# A minibinder against a Burkholderiales phage tail assembly protein

The target, a phage tail assembly protein from Burkholderiales: MIVTLSKPISAHGEETQELDLRDPTAKDVMELGYPYLVVQSDDGQGVELRPKVVARYVVRLAKIPMSSVEQLAIADLSTLQAHVMGFFGQDAATVGA

The starting minibinder, 83 residues long: SNYMEKVFKATLAPGDYIQVRIIQEDGRPEVFAELKVKGIIRRYKFTGFGDIPEEDAKEIAELAARFVLKFNGLNVPFELEEQ

Here is the predicted structure of the unmutated complex.
Amino acid sequence: MIVTLSKPISAHGEETQELDLRDPTAKDVMELGYPYLVVQSDDGQGVELRPKVVARYVVRLAKIPMSSVEQLAIADLSTLQAHVMGFFGQDAATVGA
Amino acid sequence: SNYMEKVFKATLAPGDYIQVRIIQEDGRPEVFAELKVKGIIRRYKFTGFGDIPEEDAKEIAELAARFVLKFNGLNVPFELEEQ
């Protein structure tokens, strides 16, 4: 999956404005955890994004160092948080046991 | 002031929809999704987003809608339209 950035970042000694994210595996989830928490409330469910975990997913999935992730504009981090979250959302209970 | 409110909605079937509302004041976004399927309404509040530029709002809404659909075991196509 290709994510286009609003401004370029430096990765591996080169400037890039695109990140290519592979799909996460079960091993990634076991090692990194989920990039969000789901909490119950009286009027629905909360989905709290975890930016530090999202950053670790970006490092691993886009194969760039953390120092490159730290260069992201805040808006680009928000877009990446949404994309990383988008890999998740289905579990065995939702699909049926 | 730095205020944005945008509402996006897709009809999934007669009487069924996914709606996403993005409210941002002073760079502090809140993203709300509402899914109605078979007469049941489910609501989600996404927190932890950083600043969302107005030109990115629809993309963020589409990703939030996809998450909510997948979280509910729905793999249906949709097309969000700004309200």

In the starting complex, the binder's fourth strand paired with a target strand along Gln45, Val47 and Leu49. The loop after it met the target helix around Ser78, and the binder's first helix continued past target Ala82 and Met85 to the loop at Gly89. These complexes were all computed, and each binding outcome is a prediction drawn from them rather than a measurement.

Each mutant was made from the best design so far, called the reference, and compared with it. Replacements always refer to the binder.

## The phenylalanines of the helix and loop

The first mutant carried p.Phe67Ile, at a helix position whose ring lay among target Tyr36, Val47, Met85, Phe88 and Gly89. Bearing this replacement, the binder was predicted to bind less strongly. No reliable pose emerged, but a shorter, branched side chain probably could not fill this hydrophobic pocket as the ring had.

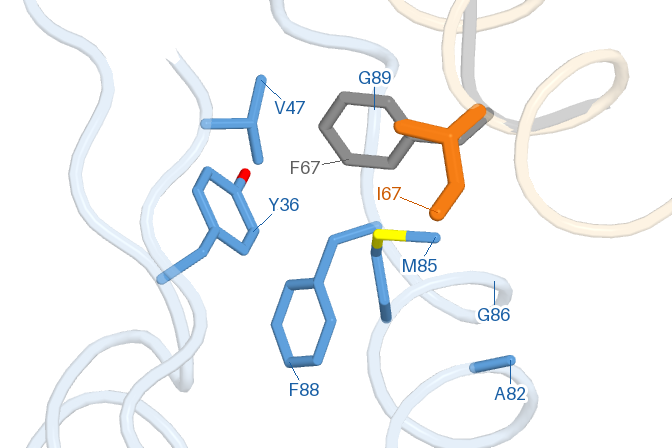
Binder p.Phe67Ile laid onto the earlier pose, with the old side chain gray, the new one orange, and target residues including Tyr36, Met85 and Phe88 blue. In every panel, a dashed line is a polar contact in that particular model; the text follows the consensus of the predictions, so the two can differ.

In the loop, p.Phe49Asp replaced a ring that rested against target Leu49, Ser78 and Ala82. In the calculations, it appeared to compromise binding severely. The mutant could not be placed with confidence; a likely cost was stripping water from a carboxylate to set it on a largely nonpolar patch.

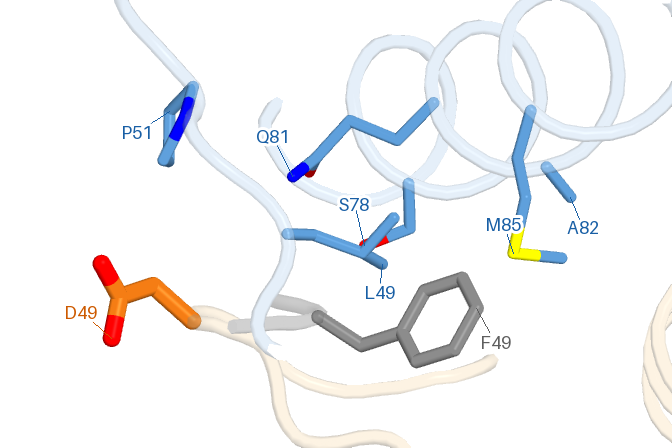
Binder p.Phe49Asp laid onto the earlier pose, near target Leu49, Ser78 and Ala82.

## Along the edges of the site

The replacement p.Lys45Ser fell in the strand, where the lysine's backbone hydrogen-bonded to those of target Gln45 and Val47. The mutant's predicted affinity seemed about the same as that of the reference. Serine kept the pairing, which presumably needed little from the side chain, and binder Phe49 picked up target Gln81.

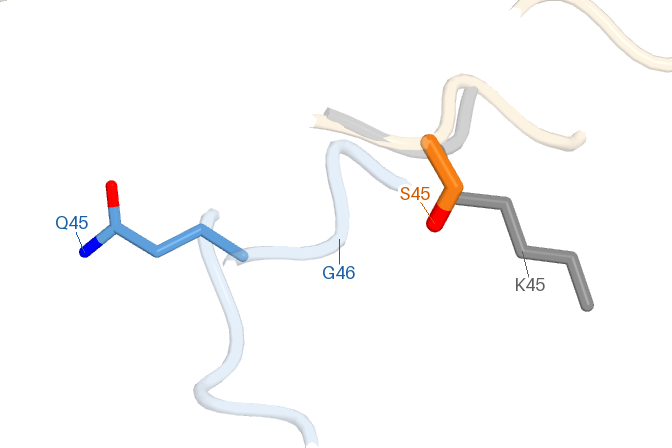
Binder p.Lys45Ser beside target Gln45 and Gly46.

Next, p.Asp51Leu changed a loop residue whose backbone bonded to target Ser78. Modeling suggested that the binder roughly retained its affinity. The bond survived and binder Phe49 again reached target Gln81, so the acidic side chain was apparently dispensable.

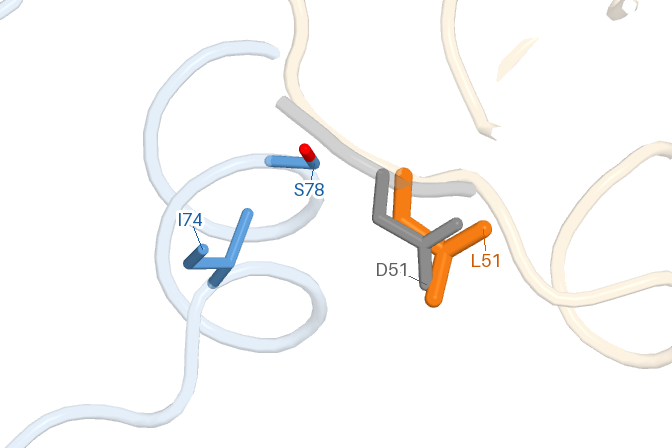
Binder p.Asp51Leu beside target Ile74 and Ser78.

Near the end of the helix, p.Lys70Ile replaced a lysine lying against target Gly89. The prediction classed this mutant as affinity-reducing, and the starting design remained the reference. Without a trustworthy pose the cause was uncertain, though a branched, nonpolar side chain may have suited the exposed backbone of the target loop poorly.

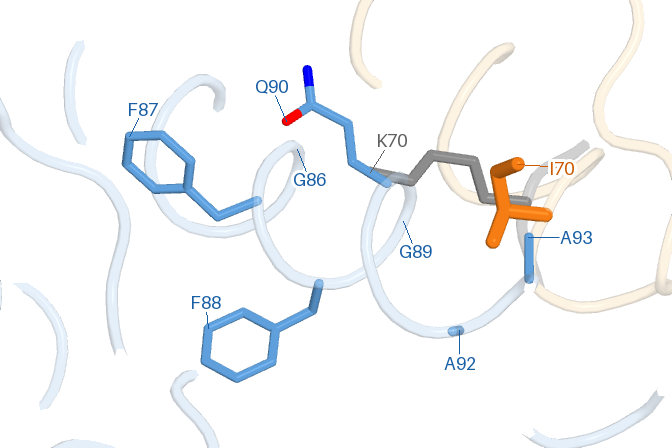
Binder p.Lys70Ile with target Gly86, Gly89, Gln90 and their neighbors.

## The loop over target Ser78

One mutant combined p.Asp51Pro and p.Pro53Leu. Binder Asp51 had made its backbone bond to target Ser78, while binder Pro53 touched target Ala75. Set against the reference, the mutant's predicted affinity came out far ahead, and both replacements were carried forward.

The new proline kept the bond and added target Ile74, while the leucine stayed on target Ala75. Elsewhere, binder Phe49 met target Gln81, binder Asp56 hydrogen-bonded to target Thr79, and binder Glu59 settled against target His83. Moving the proline may have favored a loop shape that seated the helix better, but neither replacement could be credited alone.

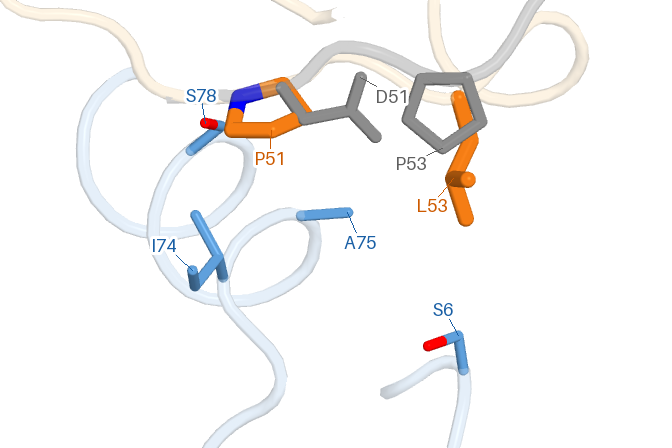
Binder p.Asp51Pro and p.Pro53Leu with target Ser6, Ile74, Ala75 and Ser78.

Between those positions, p.Ile52Thr altered a residue that only grazed target Ser78. With threonine there, the binder was expected to bind much less strongly, and it had no dependable pose. So slight a contact did not explain the loss; perhaps isoleucine supported the loop from within the binder.

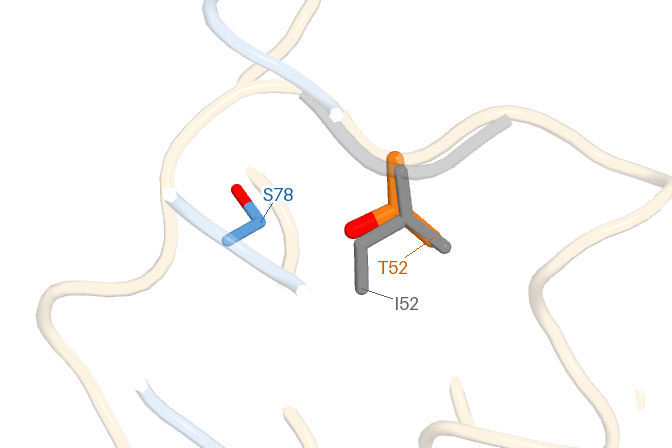
Binder p.Ile52Thr near target Ser78.

The replacement p.Phe49Leu exchanged the ring that now touched target Leu49, Ser78, Gln81 and Ala82. According to the models, it appeared to weaken binding greatly. Leucine lost target Ala82 while keeping the other contacts, suggesting that this reference depended on the ring's longer reach.

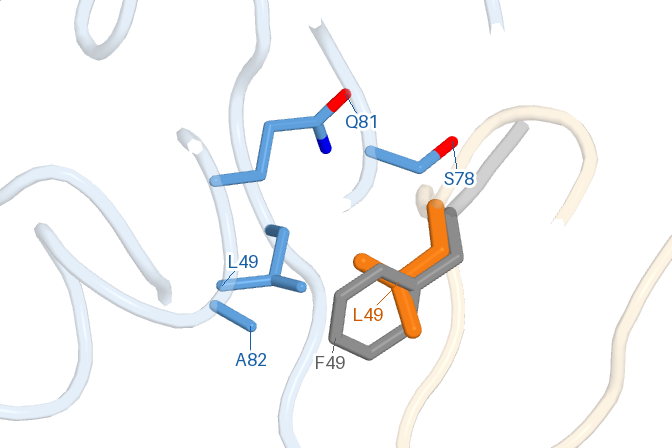
Binder p.Phe49Leu among target Leu49, Ser78, Gln81 and Ala82.

## The helix facing target Thr79 and Ala82

The next mutant paired p.Leu63Phe with p.Phe71Leu. Binder Leu63 had rested on target Ala82 and His83, and binder Phe71 had touched target Val38 and shared a backbone bond with target Gly89. The pair's computed affinity seemed lower than that of the reference.

Binder Phe63 added target Gly86, but binder Leu71 merely brushed target Gln90, and binder Ile60 left target Ala82. Extra bulk between the helices, loss of the ring at position 71, or both could have been responsible.

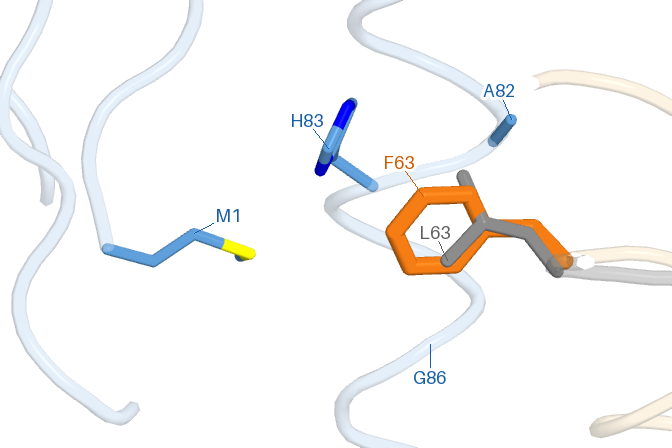
Binder p.Leu63Phe with target Ala82, His83 and Gly86.

Then p.Leu63Gly removed the same leucine from target Ala82 and His83. Modeling suggested that the binder gained affinity, and this mutant became the reference. Glycine hardly touched target Ala82, Met85 and Gly86, but binder Glu59, Ile60 and Arg66 now met target Thr79, Ser78 and Gly86, respectively. Glycine usually costs helix stability, yet here it probably let the helices approach more closely.

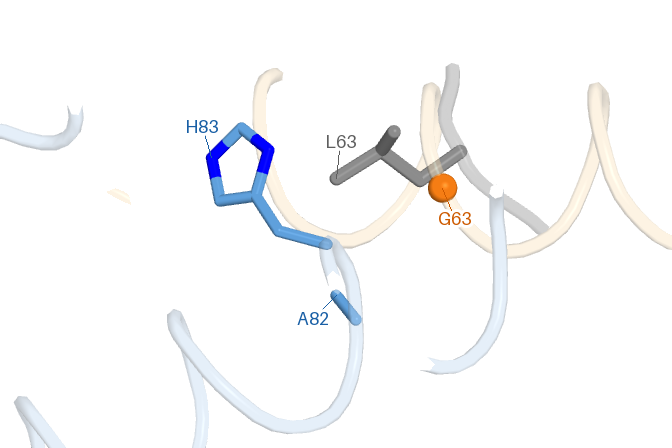
Binder p.Leu63Gly opposite target Ala82 and His83.

Earlier in the helix, p.Asp56Lys reversed the charge of a residue that bonded to target Thr79 and sat close to target Asp76. The prediction classed the mutant as strongly affinity-enhancing, and it became the reference. Lysine lay along target Thr79 and hydrogen-bonded to the backbone of target Thr4, while binder Glu59 lost target Thr79. Relief of repulsion between the aspartates plausibly contributed, together with the new bond.

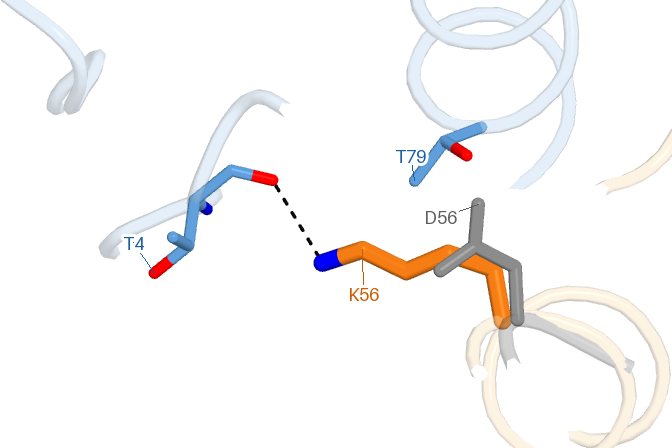
Binder p.Asp56Lys with target Thr4 and Thr79.

The replacement p.Ala64Leu enlarged a residue in marginal contact with target Met85. Its modeled affinity came out ahead of the reference, so it too was carried forward. The contacts did not explain this: leucine still only skimmed target Met85, binder Phe46 lost that methionine, and binder Ile60 lost target Ser78. Better packing inside the binder was one possibility.

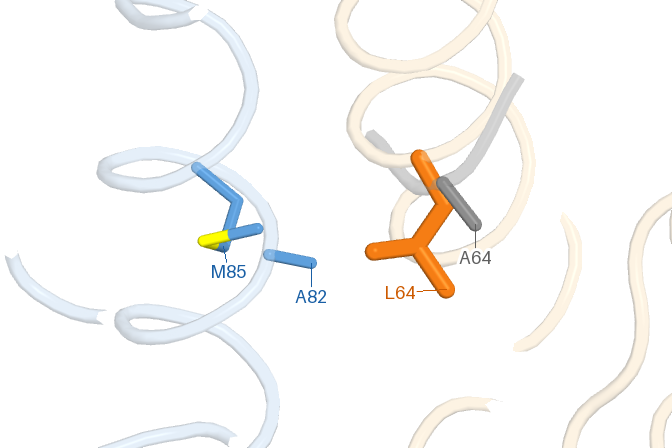
Binder p.Ala64Leu near target Ala82 and Met85.

## Around target Gln81 and Met85

Another mutant joined p.Gly50Asn to p.Phe67Ala. The glycine's backbone had bonded to target Ser78, and the ring had occupied the pocket around target Tyr36 and Met85. Bearing both replacements, the binder was predicted to bind less strongly.

Asparagine kept the backbone bond, touched target Ile74 and hydrogen-bonded to target Gln81, whereas alanine retained only target Met85. Among other shifts, binder Phe71 moved from target Val38 to Tyr36. The emptied pocket seemed the likelier cause, although the replacements were not tested separately.

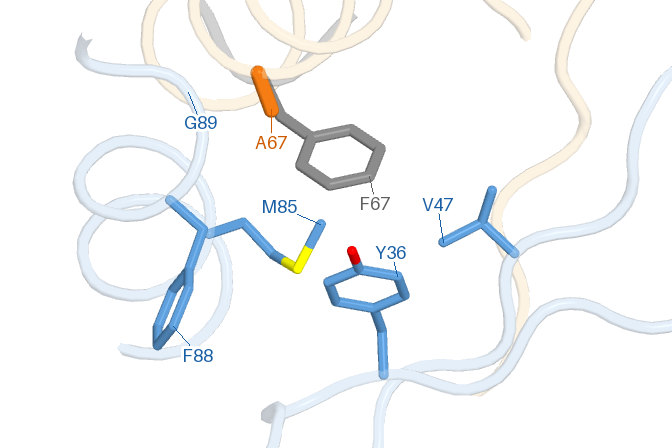
Binder p.Phe67Ala among target Tyr36, Val47, Met85, Phe88 and Gly89.

The replacement p.Phe49Leu was then made in the current reference, where the ring still touched target Leu49, Ser78, Gln81 and Ala82. In the calculations it now appeared roughly neutral, and it was not kept. Leucine again lost target Ala82, but this time binder Leu64 engaged target Ala82 and Met85. The remodeled helix may thus have compensated for a previously costly change.

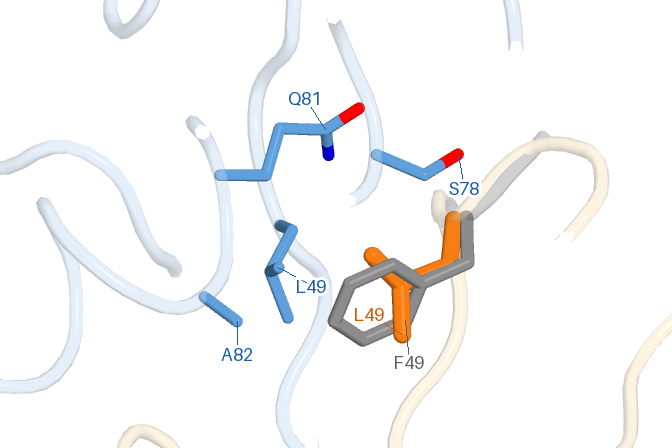
Binder p.Phe49Leu with target Leu49, Ser78, Gln81 and Ala82.

## The paired strand and outlying loops

In the strand, p.Thr47His changed a residue whose backbone paired with target Val47 and Leu49. Predicted affinity seemed essentially the same as for the reference. Histidine preserved the pairing, which probably mattered most, and touched target Glu48. Binder Lys70 gained target Gln90, while binder Phe46 and Phe49 lost target Leu49 and Gln81, respectively.

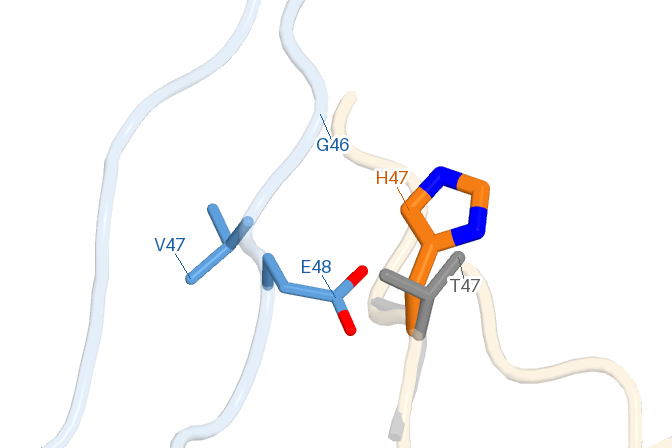
Binder p.Thr47His beside target Gly46, Val47 and Glu48.

The replacements p.Gly15Asp and p.Glu79Lys came together, at loop positions with no persistent target contact. Modeling suggested that the binder retained about the same affinity. Neither new residue engaged the target, presumably leaving the altered charges with little influence.

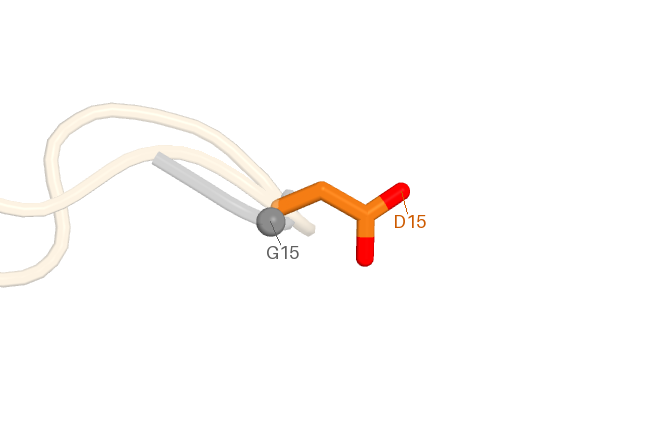
Binder p.Gly15Asp, with no target residue near enough to draw.

Next, p.Tyr44Phe removed the hydroxyl from a ring lying against target Gln45. The prediction classed this mutant as affinity-neutral, and the reference again stood. The ring kept its contact, suggesting that the hydroxyl contributed little, and a new salt bridge from binder Arg43 to target Asp43 brought no evident benefit.

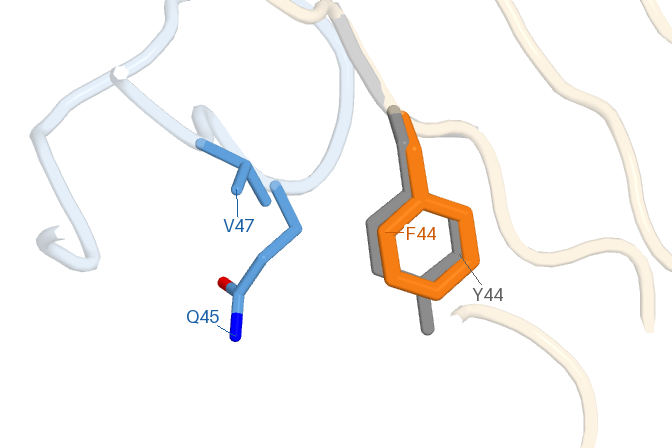
Binder p.Tyr44Phe beside target Gln45 and Val47.

## The loop and the far end of the helix

One mutant carried p.Pro51Trp with p.Phe67Ile. The proline had touched target Ile74 and bonded through its backbone to target Ser78, while the phenylalanine spanned its pocket from target Val47 to Gly89. Against the reference, predicted affinity came out behind.

Tryptophan kept the proline's contacts and added target Ala75, but isoleucine fell short of target Val47. Several neighbors shifted, and binder Lys70 lost its bond to the backbone of target Gly86. Since p.Phe67Ile alone had been unfavorable earlier, it probably contributed, leaving the effect of tryptophan unresolved.

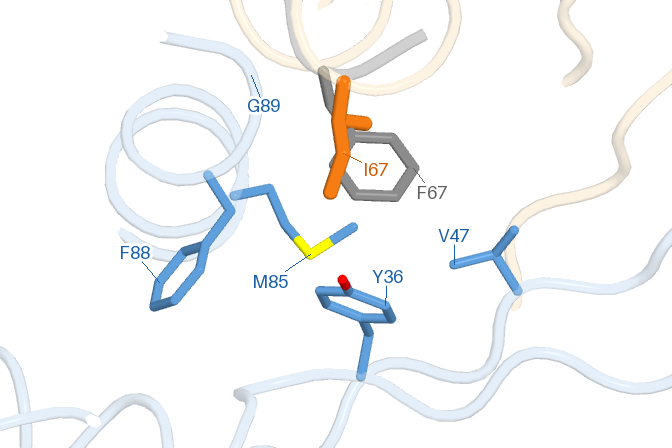
Binder p.Phe67Ile among target Tyr36, Val47, Met85, Phe88 and Gly89.

Another combined p.Phe49Leu with p.Lys70Ser. The ring had covered target Leu49, Ser78, Gln81 and Ala82; the lysine had touched target Gly89 and bonded to the backbones of target Gly86 and Gln90. With both replacements, the binder was expected to bind with about unchanged strength, and neither was kept.

Serine retained only target Gly89, and binder Leu64 again met target Ala82 and Met85 as position 49 withdrew from that alanine. The lysine's bonds therefore seemed dispensable here. The earlier penalty for isoleucine at position 70 may have reflected its shape, its nonpolar character or the different background.

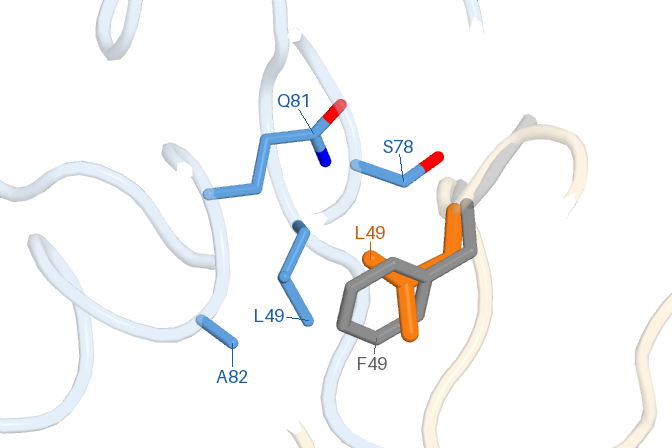
Binder p.Phe49Leu beside target Leu49, Ser78, Gln81 and Ala82.

## The interface as a whole

The best design carried p.Asp51Pro, p.Pro53Leu, p.Asp56Lys, p.Leu63Gly and p.Ala64Leu. It was predicted to bind far better than the start, through a confidently modeled interface.

Its sequence: SNYMEKVFKATLAPGDYIQVRIIQEDGRPEVFAELKVKGIIRRYKFTGFGPILEEKAKEIAEGLARFVLKFNGLNVPFELEEQ

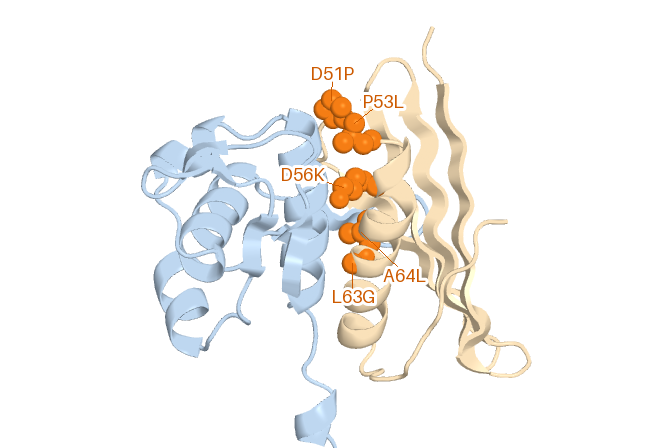
The final complex, with the target pale blue, the binder pale orange, and side chains that differ from the start as orange spheres.

The predictions favored a binder that paired its strand, residues 43 to 47, with the target's and set hydrophobic side chains beside it. The pairing ran through the backbone and tolerated the replacements tried at binder positions 44, 45 and 47. Binder Phe67 was preferred in the pocket by target Tyr36 and Met85, as every mutant lacking it fell behind. Binder position 49 favored phenylalanine, accepting leucine only after the helix had changed, while the case for binder Phe71 rested on a double mutant.

In the binder's loop, the models favored Pro51 and Leu53 together, with Ile52 retained between them. Along its helix they favored lysine at 56 near target Thr4 and Asp76, glycine at 63 opposite target Ala82, and leucine at 64. They argued against aspartate at binder positions 49 and 56, threonine at 52, bulk at 63, a smaller side chain at 67 and, at least in the starting design, isoleucine at 70.